# Nanobody substitutions against an Armatimonas LTXXQ protein

The target is an LTXXQ motif family protein from Armatimonas.

Target sequence, possibly a single domain: MNALFFALCLLAPQQAPAVPTDTAKKALAVQEHIADLSLLQSLTPLKLTAPQIEKLLPILKKARERAVELNRQDDEALVGLTGEVAKARAQAIAEGTFPETIEKRIGETQRLAASRRLETTRKTVAEVLESLREILTPTQKDEIEQQSEKFFGGKRVPKEYGKEPSKAPKSVVQDLAISAYIERVLLFDRSITLLELIKAAASKSAN

Starting nanobody, numbered sequentially along the chain: QVQLQESGGGLVQAGGSLRLSCAASGNTEGIYNMGWYRQAPGKEREFVAAILLPDRKHYADSVKGRFTISRDNAKNTVYLQMNSLKPEDTAVYYCASYNSNYWGQGTQVTVSS

The predicted pose of the binder on its target:
Amino acid sequence: MNALFFALCLLAPQQAPAVPTDTAKKALAVQEHIADLSLLQSLTPLKLTAPQIEKLLPILKKARERAVELNRQDDEALVGLTGEVAKARAQAIAEGTFPETIEKRIGETQRLAASRRLETTRKTVAEVLESLREILTPTQKDEIEQQSEKFFGGKRVPKEYGKEPSKAPKSVVQDLAISAYIERVLLFDRSITLLELIKAAASKSAN
Amino acid sequence: QVQLQESGGGLVQAGGSLRLSCAASGNTEGIYNMGWYRQAPGKEREFVAAILLPDRKHYADSVKGRFTISRDNAKNTVYLQMNSLKPEDTAVYYCASYNSNYWGQGTQVTVSS
């Protein structure tokens, strides 16, 4: 069994199999709010002020637009394989054989998509990181470092340093922790929504 | 999973130069925070240099001004240019990916008098 064919199937998102019922729609809303609670456990201890959120939101929205464009490009690349995959599928069904070129074509498509996503992620995380360094207070950066333990299996640095984070300079450890926070907490549509709601609640609740 | 392959080590006279390479292969998602470490016989592994996003470079004091870290994102390769080498730079040099919890196998650098 060829790992390339399994890898292509795993790249495609699983589709919901049925039209949602009223109960299913309500269940999806609850699942979304449960996921929001997990994000809020990471967002609220940062104690971002309304001015900080106002500066951060445009940066995150631009980052999400790039993510949407990446998904569109990946979809276009997959659609571009339509004819070749259909022919290979028909041949395999009829003859039990596969065209010799199909593995290369699928693999090239997957490699290009992965490369495109890696390059865009590097650029996006870098831009958000530079902005966060300017926006965040030292205390907020310390909070992110504290949280990094749950991102790295209970350590303040990536798991490959799980025994001895002191071997890297402090500035390296802090940069790694902030990068992980961006990737695992900030770069989601739900985080943008939650930050907007946090800002709005702070304005209305101020006494 | 990621694999890291160091190359470019060897024997060189003091004052000479070497360029180490660390090529990443396999699943390279998130391979953009990289470091070099070294270990001399009988000593603990020590930090040499790191290249972090967006292109922030960090160096140990003992190598600052002599070593330069760089990368080629298209090749998923990180480089360590080592100039003005000294006998105390003799060690096995390892590259590491901070994101994927992997180390390379190491490459020997020997600096003779």
């Amino acid at each position: 069994m060829n790992a390339l064919f399994f890898a292509l199937c795993l790249l495609a998102p699983q589709q919901a199999p049925a039209v949602p019922t009223d109960t299913a729609k309500k269940a999806l809303a609850v699942q979304e709010h449960i996921a929001d609670l997990s994000l809020l456990q990471s967002l609220t201890p940062l104690k971002l002020t309304a001015p900080q959120i106002e500066k951060l939101l445009p940066i995150l929205k631009k980052a999400r637009e790039r993510a949407v464009e990446l998904n569109r490009q990946d979809d276009e690349a997959l659609v571009g394989l339509t004819g070749e995959v259909a022919k290979a599928r028909a041949q395999a069904i009829a003859e039990g054989t596969f065209p010799e070129t199909i593995e290369k074509r699928i693999g090239e498509t997957q490699r290009l998509a992965a490369s495109r996503r890696l390059e865009t992620t590097r650029k996006t995380v870098a831009e958000v990181l530079e902005s966060l360094r300017e926006i965040l207070t030292p205390t907020q950066k310390d909070e992110i470092e504290q949280q990094s333990e749950k991102f790295f299996g209970g350590k303040r640095v990536p798991k490959e340093y799980g025994k001895e984070p002191s071997k890297a300079p402090k500035s390296v450890v802090q940069d790694l922790a902030i990068s992980a926070y961006i990737e695992r907490v900030l770069l989601f549509d739900r985080s943008i929504t939650l930050l907007e709601l946090i800002k709005a609640a702070a304005s209305k609740s101020a006494n | 999973q990621v694999q890291l392959q160091e190359s470019g080590g060897g024997l060189v006279q003091a004052g000479g130069s070497l360029r180490l390479s660390c090529a990443a292969s396999g699943n390279t998602e998130g391979i953009y925070n990289m470091g070099w470490y070294r270990q001399a016989p009988g000593k603990e592994r020590e930090f040499v240099a790191a290249i972090l996003l967006p292109d922030r470079k960090h160096y140990a004091d003992s190598v600052k001004g002599r070593f330069t870290i760089s990368r080629d994102n298209a090749k998923n390769t990180v480089y360590l240019q080592m100039n003005s080498l000294k006998p105390e730079d003799t060690a096995v040099y390892y590259c590491a990916s901070y994101n994927s919890n992997y180390w390379g196998q190491g490459t020997q650098v020997t600096v003779s008098s």

Every structure and outcome here comes from computation, so the verdicts reflect predicted interface quality rather than measured affinity.

## CDR3 and the target loop around Y161

What do A96P and Y102W do together? In the binder's CDR3, A96 grazes target Y161, and Y102 has no steady contact.

Result: Predicted binding is reduced, and the starting nanobody remains the parent sequence. No reliable pose emerges, so contacts cannot explain the loss.

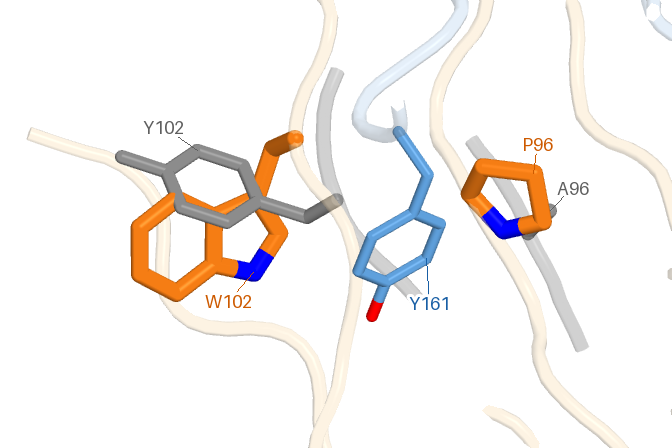
A96P and Y102W near target Y161, with old side chains gray, new ones orange and target residues blue. In every panel, a dashed line is a polar contact in that particular model; a bond that most other predictions lack is treated as absent in the text.

How does A50Y fare with N101R? In CDR2, A50 lightly touches target V172, while CDR3's N101 brushes target E160 and Y161.

Result: The design scores below the parent sequence. Its pose is uncertain, and either larger side chain could be responsible.

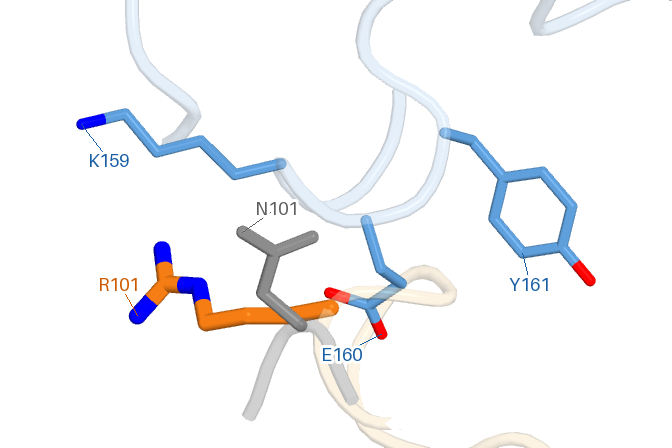
N101R overlaid on the parent's pose, beside target K159, E160 and Y161.

What about N101D alone, which puts a negative charge at that light contact with target E160 and Y161?

Result: Predicted binding is essentially unchanged, and the substitution is not kept. D101 only grazes target K159, and binder W103 leaves target Y161.

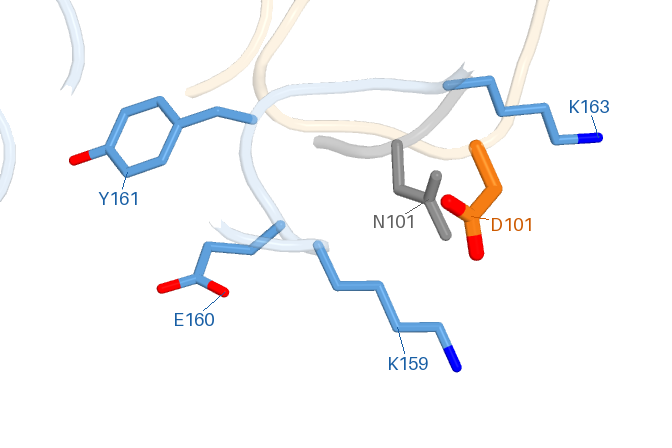
N101D with target K159, E160, Y161 and K163.

## The loops and the helical face around R122

What follows from Y32W, N99D and S100K? CDR1's Y32 rests on target L118 and R122 and hydrogen-bonds to E183, whereas CDR3's N99 and S100 have no steady partners.

Result: Predicted affinity increases, making this the parent sequence. W32 lies against target E119 and R122, D99 forms a salt bridge with R122, and K100 stays free. The broader ring and the charge pair may both help, but their effects cannot be separated.

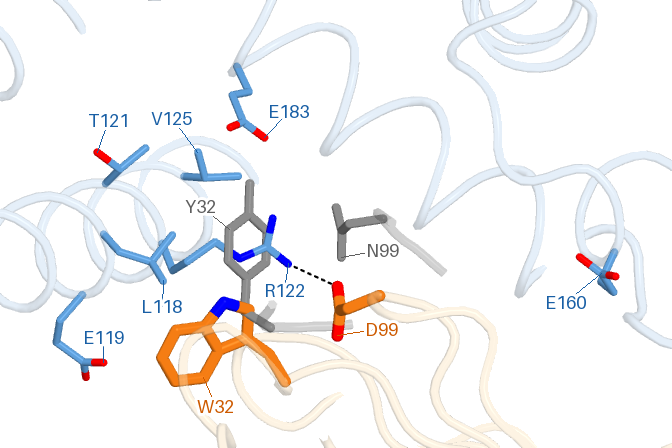
Y32W and N99D among target residues including L118, E119, R122 and E183.

How does CDR2 respond to L53M and R56G? L53 contacts target R122 and A126. R56 forms a salt bridge with target D175 and lies against the similarly charged R133.

Result: This is expected to be a weaker binder. M53 touches target R122 and V125, but G56 contacts nothing steadily, so the missing salt bridge is a plausible cause.

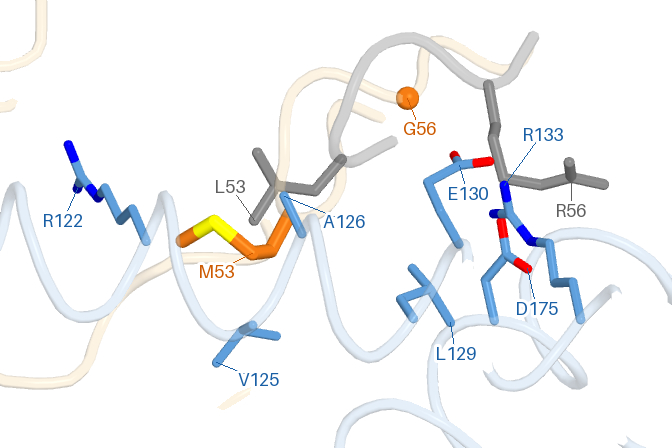
L53M and R56G near target R122, V125, A126, R133 and D175.

What if R56G is paired with N101S instead? R56 bridges to target D175, and N101 now skims target P158.

Result: Predicted binding is reduced. S101 meets target V157, G56 again lacks a partner, and binder Y98 loses target Y161. The shared R56G points toward the arginine's importance, though neither design isolates it.

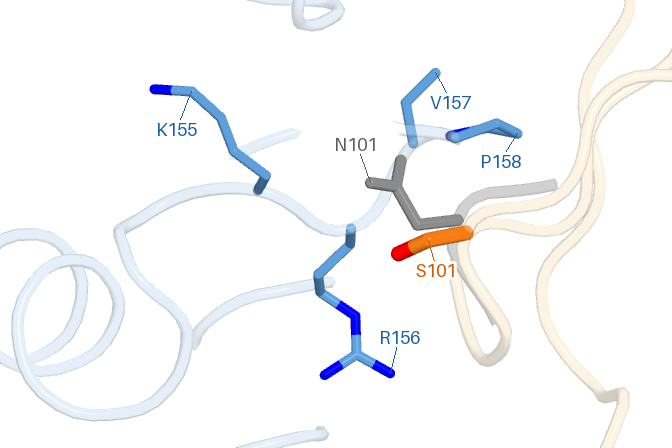
N101S beside target K155 through P158, with the parent overlaid on the new pose.

What happens with N33Y and Y98W? CDR1's N33 sits against target L176, and CDR3's Y98 against target Y161, V172 and L176.

Result: The design scores far below the parent sequence and has no dependable pose. Two larger side chains may crowd the surface around target L176.

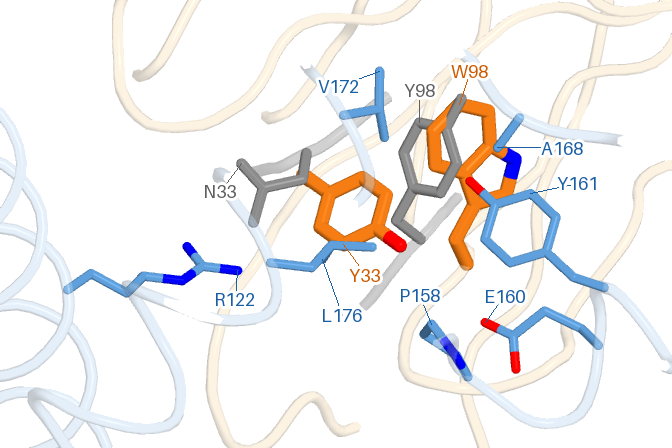
N33Y and Y98W near target Y161, V172 and L176.

What is the effect of W32Q with N33V? W32 covers target E119 and R122, and N33 meets target L176.

Result: Predicted affinity decreases sharply. Losing the aromatic ring may matter, but the pose is too uncertain to show this, and position 33 also changes.

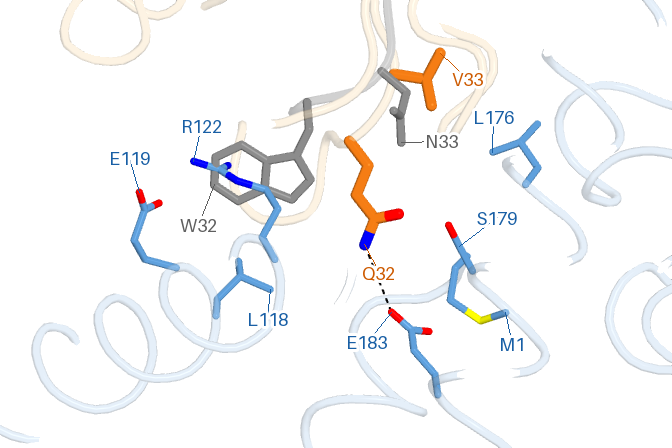
W32Q and N33V near target L118, E119, R122 and L176.

## The patches around E130, D175 and L118

Where do L53V and P54N lead? In CDR2, L53 rests on target R122 and A126, while P54 only brushes A126 and L129.

Result: Predicted binding is improved, and both substitutions enter the parent sequence. V53 contacts target R122, V125 and A126. N54 fits against target A126, L129 and E130 and hydrogen-bonds to E130, which proline cannot do. Binder R56 moves its salt bridge from target D175 to E130, and binder H58 loses a hydrogen bond to D175. The pair probably seats this loop better along the helix.

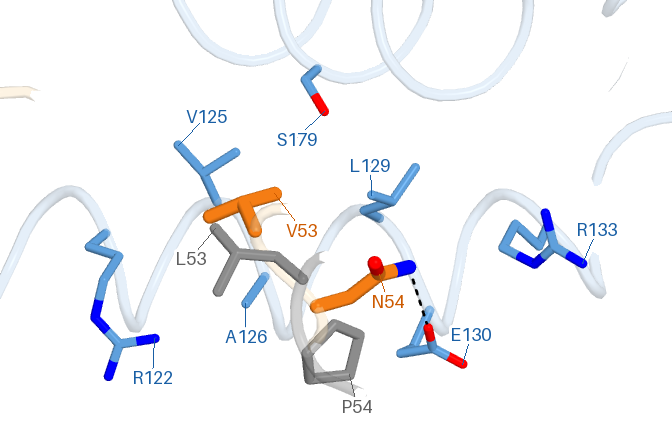
L53V and P54N beside target R122, V125, A126, L129 and E130.

How do R56K and N101D compare with the parent sequence? R56 pairs with target E130 and lies against R133, and N101 rests on target P158.

Result: A much weaker binder is expected. K56 loses the salt bridge yet stays near the positive R133, and D101 has no steady contact. Since N101D was neutral in an earlier background, the shorter lysine is the likelier cause.

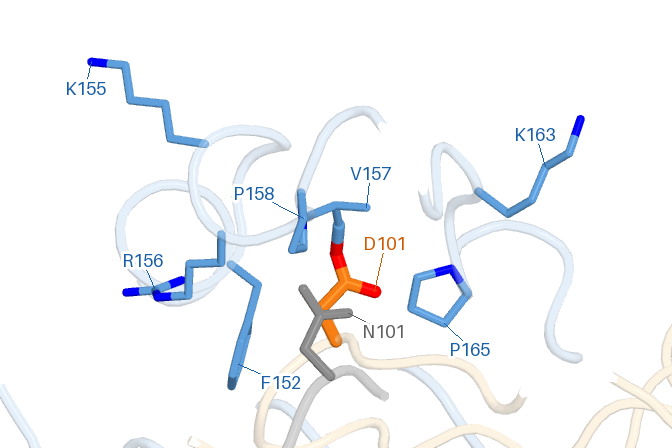
N101D near target K155, R156, V157 and P158.

What do E29F, G30Y and W32F do in CDR1? E29 contacts target L118, G30 grazes it, and W32 spans target L118, T121 and R122.

Result: Predicted affinity decreases. The pose shifts, with F29 on target L118, Y30 lacking a partner, and F32 keeping L118 and R122 but missing T121. The smaller ring at 32 may cover this helix less well.

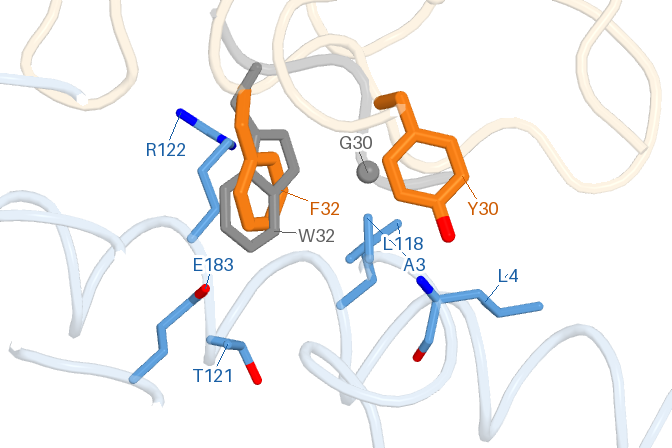
G30Y and W32F near target L118, T121 and R122.

What does H58Y change on its own? CDR2's H58 lies against target S171 and V172 and hydrogen-bonds to S171.

Result: The design scores above the parent sequence and replaces it. Y58 keeps the packing and hydrogen-bonds to target D175, probably thanks to its longer reach. Binder W32 also gains target V125, and binder L52 gains L176.

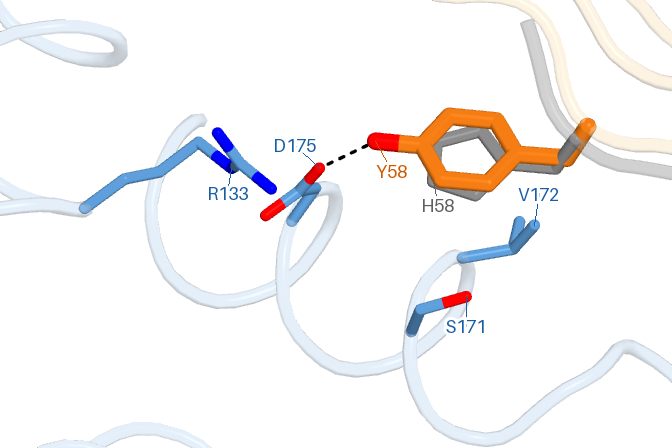
H58Y with target R133, S171, V172 and D175.

What comes of N54G, Y58F and D99N? N54 hydrogen-bonds to target E130, Y58 does so to D175, and D99 now forms a salt bridge with target R156.

Result: Predicted binding is reduced. All three polar links disappear and the pose shifts, although F58 still covers target S171 and V172. The links probably matter, but no single loss can be blamed.

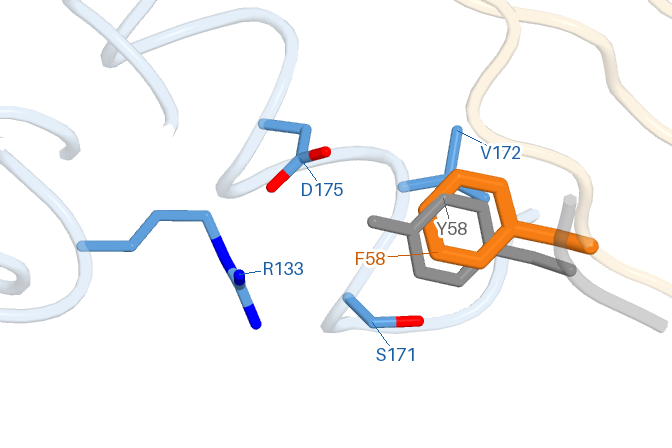
Y58F with target R133, S171, V172 and D175.

## Charge and packing across the three loops

How does the interface take two glutamates, W32E and N101E? W32 touches target L118, T121, R122, V125 and E183, and N101 touches P158.

Result: Predicted affinity decreases steeply. E32 retains only target R122, with a salt bridge, while E101 skims the loop around K155. One charge pair apparently cannot replace the ring's broad packing, though E101 may contribute to the loss.

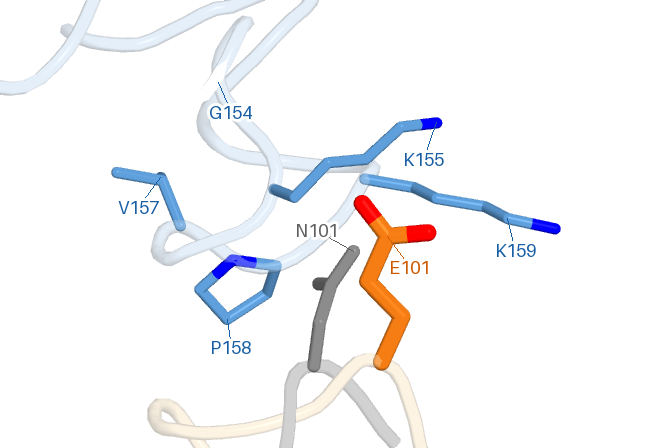
N101E beside target G154, K155, V157, P158 and K159.

What about E29R with G30A? In CDR1, E29 rests on target L118 and G30 barely reaches it.

Result: This is expected to be a stronger binder and becomes the parent sequence. R29 forms a salt bridge with target E183, A30 has no steady contact, and binder N27 picks up target L118. The charge reversal is the likely benefit, though it is not tested alone.

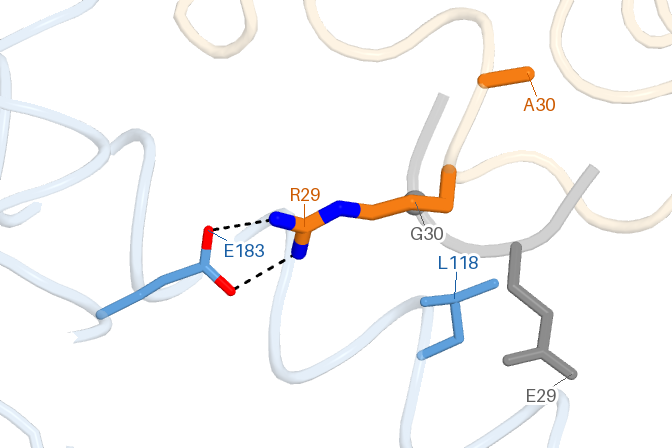
E29R and G30A with target L118 and E183.

What does Y58D do? Y58 covers target S171 and V172 and hydrogen-bonds to D175.

Result: The design scores below the parent sequence. D58 hydrogen-bonds to target S171 and touches V172, but the link to D175 is gone, and binder R56 switches from target E130 to D175. A short acid probably packs less well and suits the neighboring aspartate poorly.

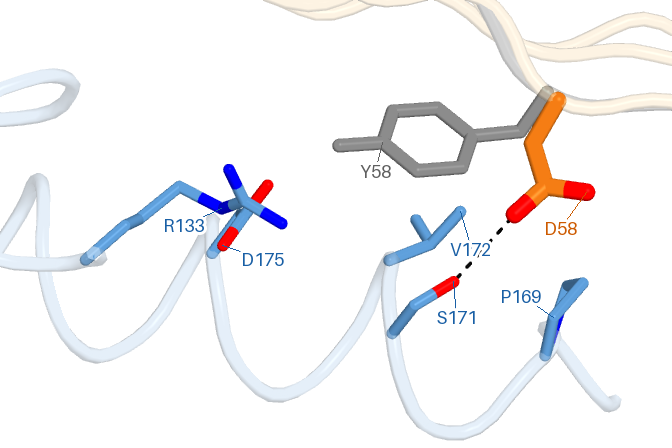
Y58D near target S171, V172 and D175.

How do L52Y and N101T fare? CDR2's L52 nestles against target V172, D175 and L176, while N101 contacts target R156 and hydrogen-bonds to its backbone.

Result: Predicted binding is greatly reduced, with no trustworthy pose. Tyrosine may be too large for the leucine's site, but the cause remains unresolved.

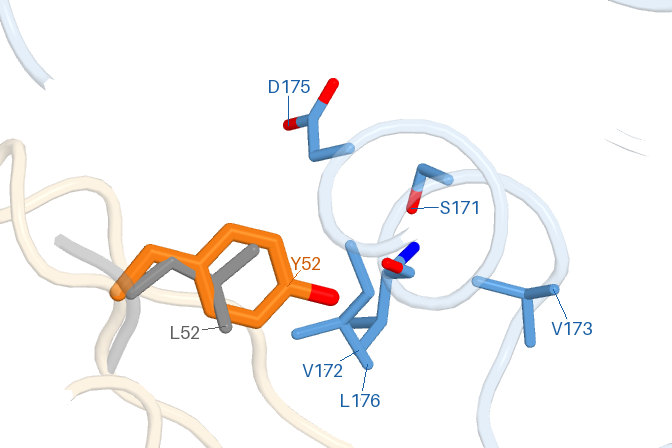
L52Y overlaid on the parent's pose, near target V172, D175 and L176.

What happens when W32Q accompanies N54I? W32 spans target L118, T121 and R122, and N54 contacts target A126 and L129 and hydrogen-bonds to E130.

Result: Predicted affinity decreases markedly. The pose shifts, Q32 only grazes target L118 and R122, and I54 keeps A126 and L129 but loses E130. Both losses plausibly contribute.

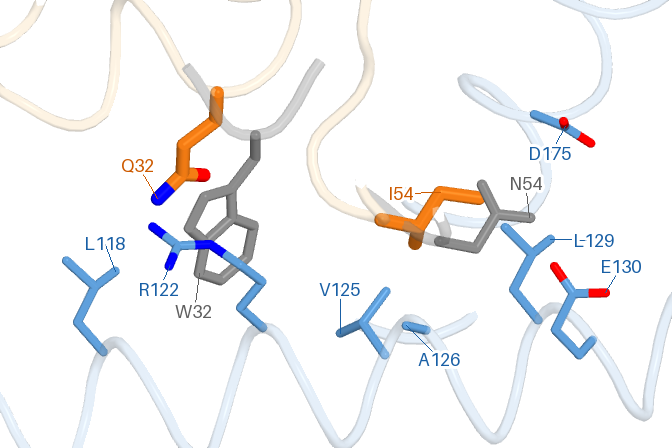
W32Q and N54I near target L118, R122, A126, L129 and E130.

## The whole interface

The best design carries E29R, G30A, Y32W, L53V, P54N, H58Y, N99D and S100K. It scores far above the starting nanobody, and its predicted interface is confident.

Final sequence: QVQLQESGGGLVQAGGSLRLSCAASGNTRAIWNMGWYRQAPGKEREFVAAILVNDRKYYADSVKGRFTISRDNAKNTVYLQMNSLKPEDTAVYYCASYDKNYWGQGTQVTVSS

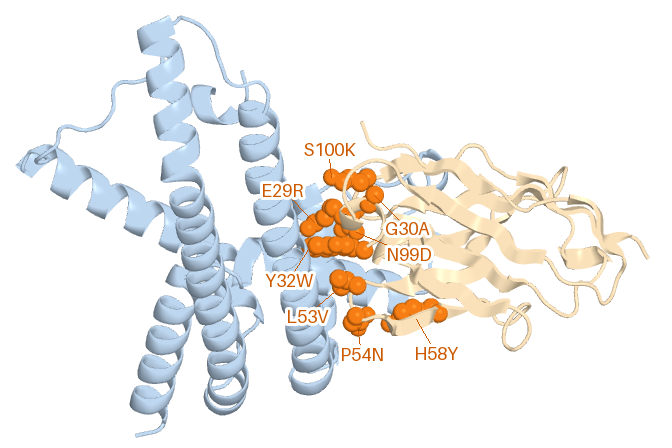
The final complex, with the target pale blue, the binder pale orange and side chains that differ from the start as orange spheres.

The predictions favor broad packing bordered by well-placed polar groups. In CDR1, they favor tryptophan at 32 over target L118, T121 and R122, and arginine at 29 to pair with target E183.

In CDR2, they favor a compact valine at 53 on target A126, with asparagine at 54 and arginine at 56 both engaging target E130. Tyrosine at 58, the only gain from a lone substitution, offers a ring for target V172 and a hydroxyl for D175.

Binder N33, A50, L52 and Y98 cover the hydrophobic patch at target V172 and L176, and every design that enlarges one of them scores lower. Binder N101 and W103 meet the target loop from R156 to Y161, where no replacement at 101 brings a predicted gain. D99 changes partners and ends up near the like-charged target E183, so its role is less certain.

The predictions argue against crowding the hydrophobic patch, shrinking W32, shortening R56, removing the hydrogen bonds at 54 and 58, or placing an acid at 58. Most of these lessons rest on combined substitutions, so each position's share remains an inference.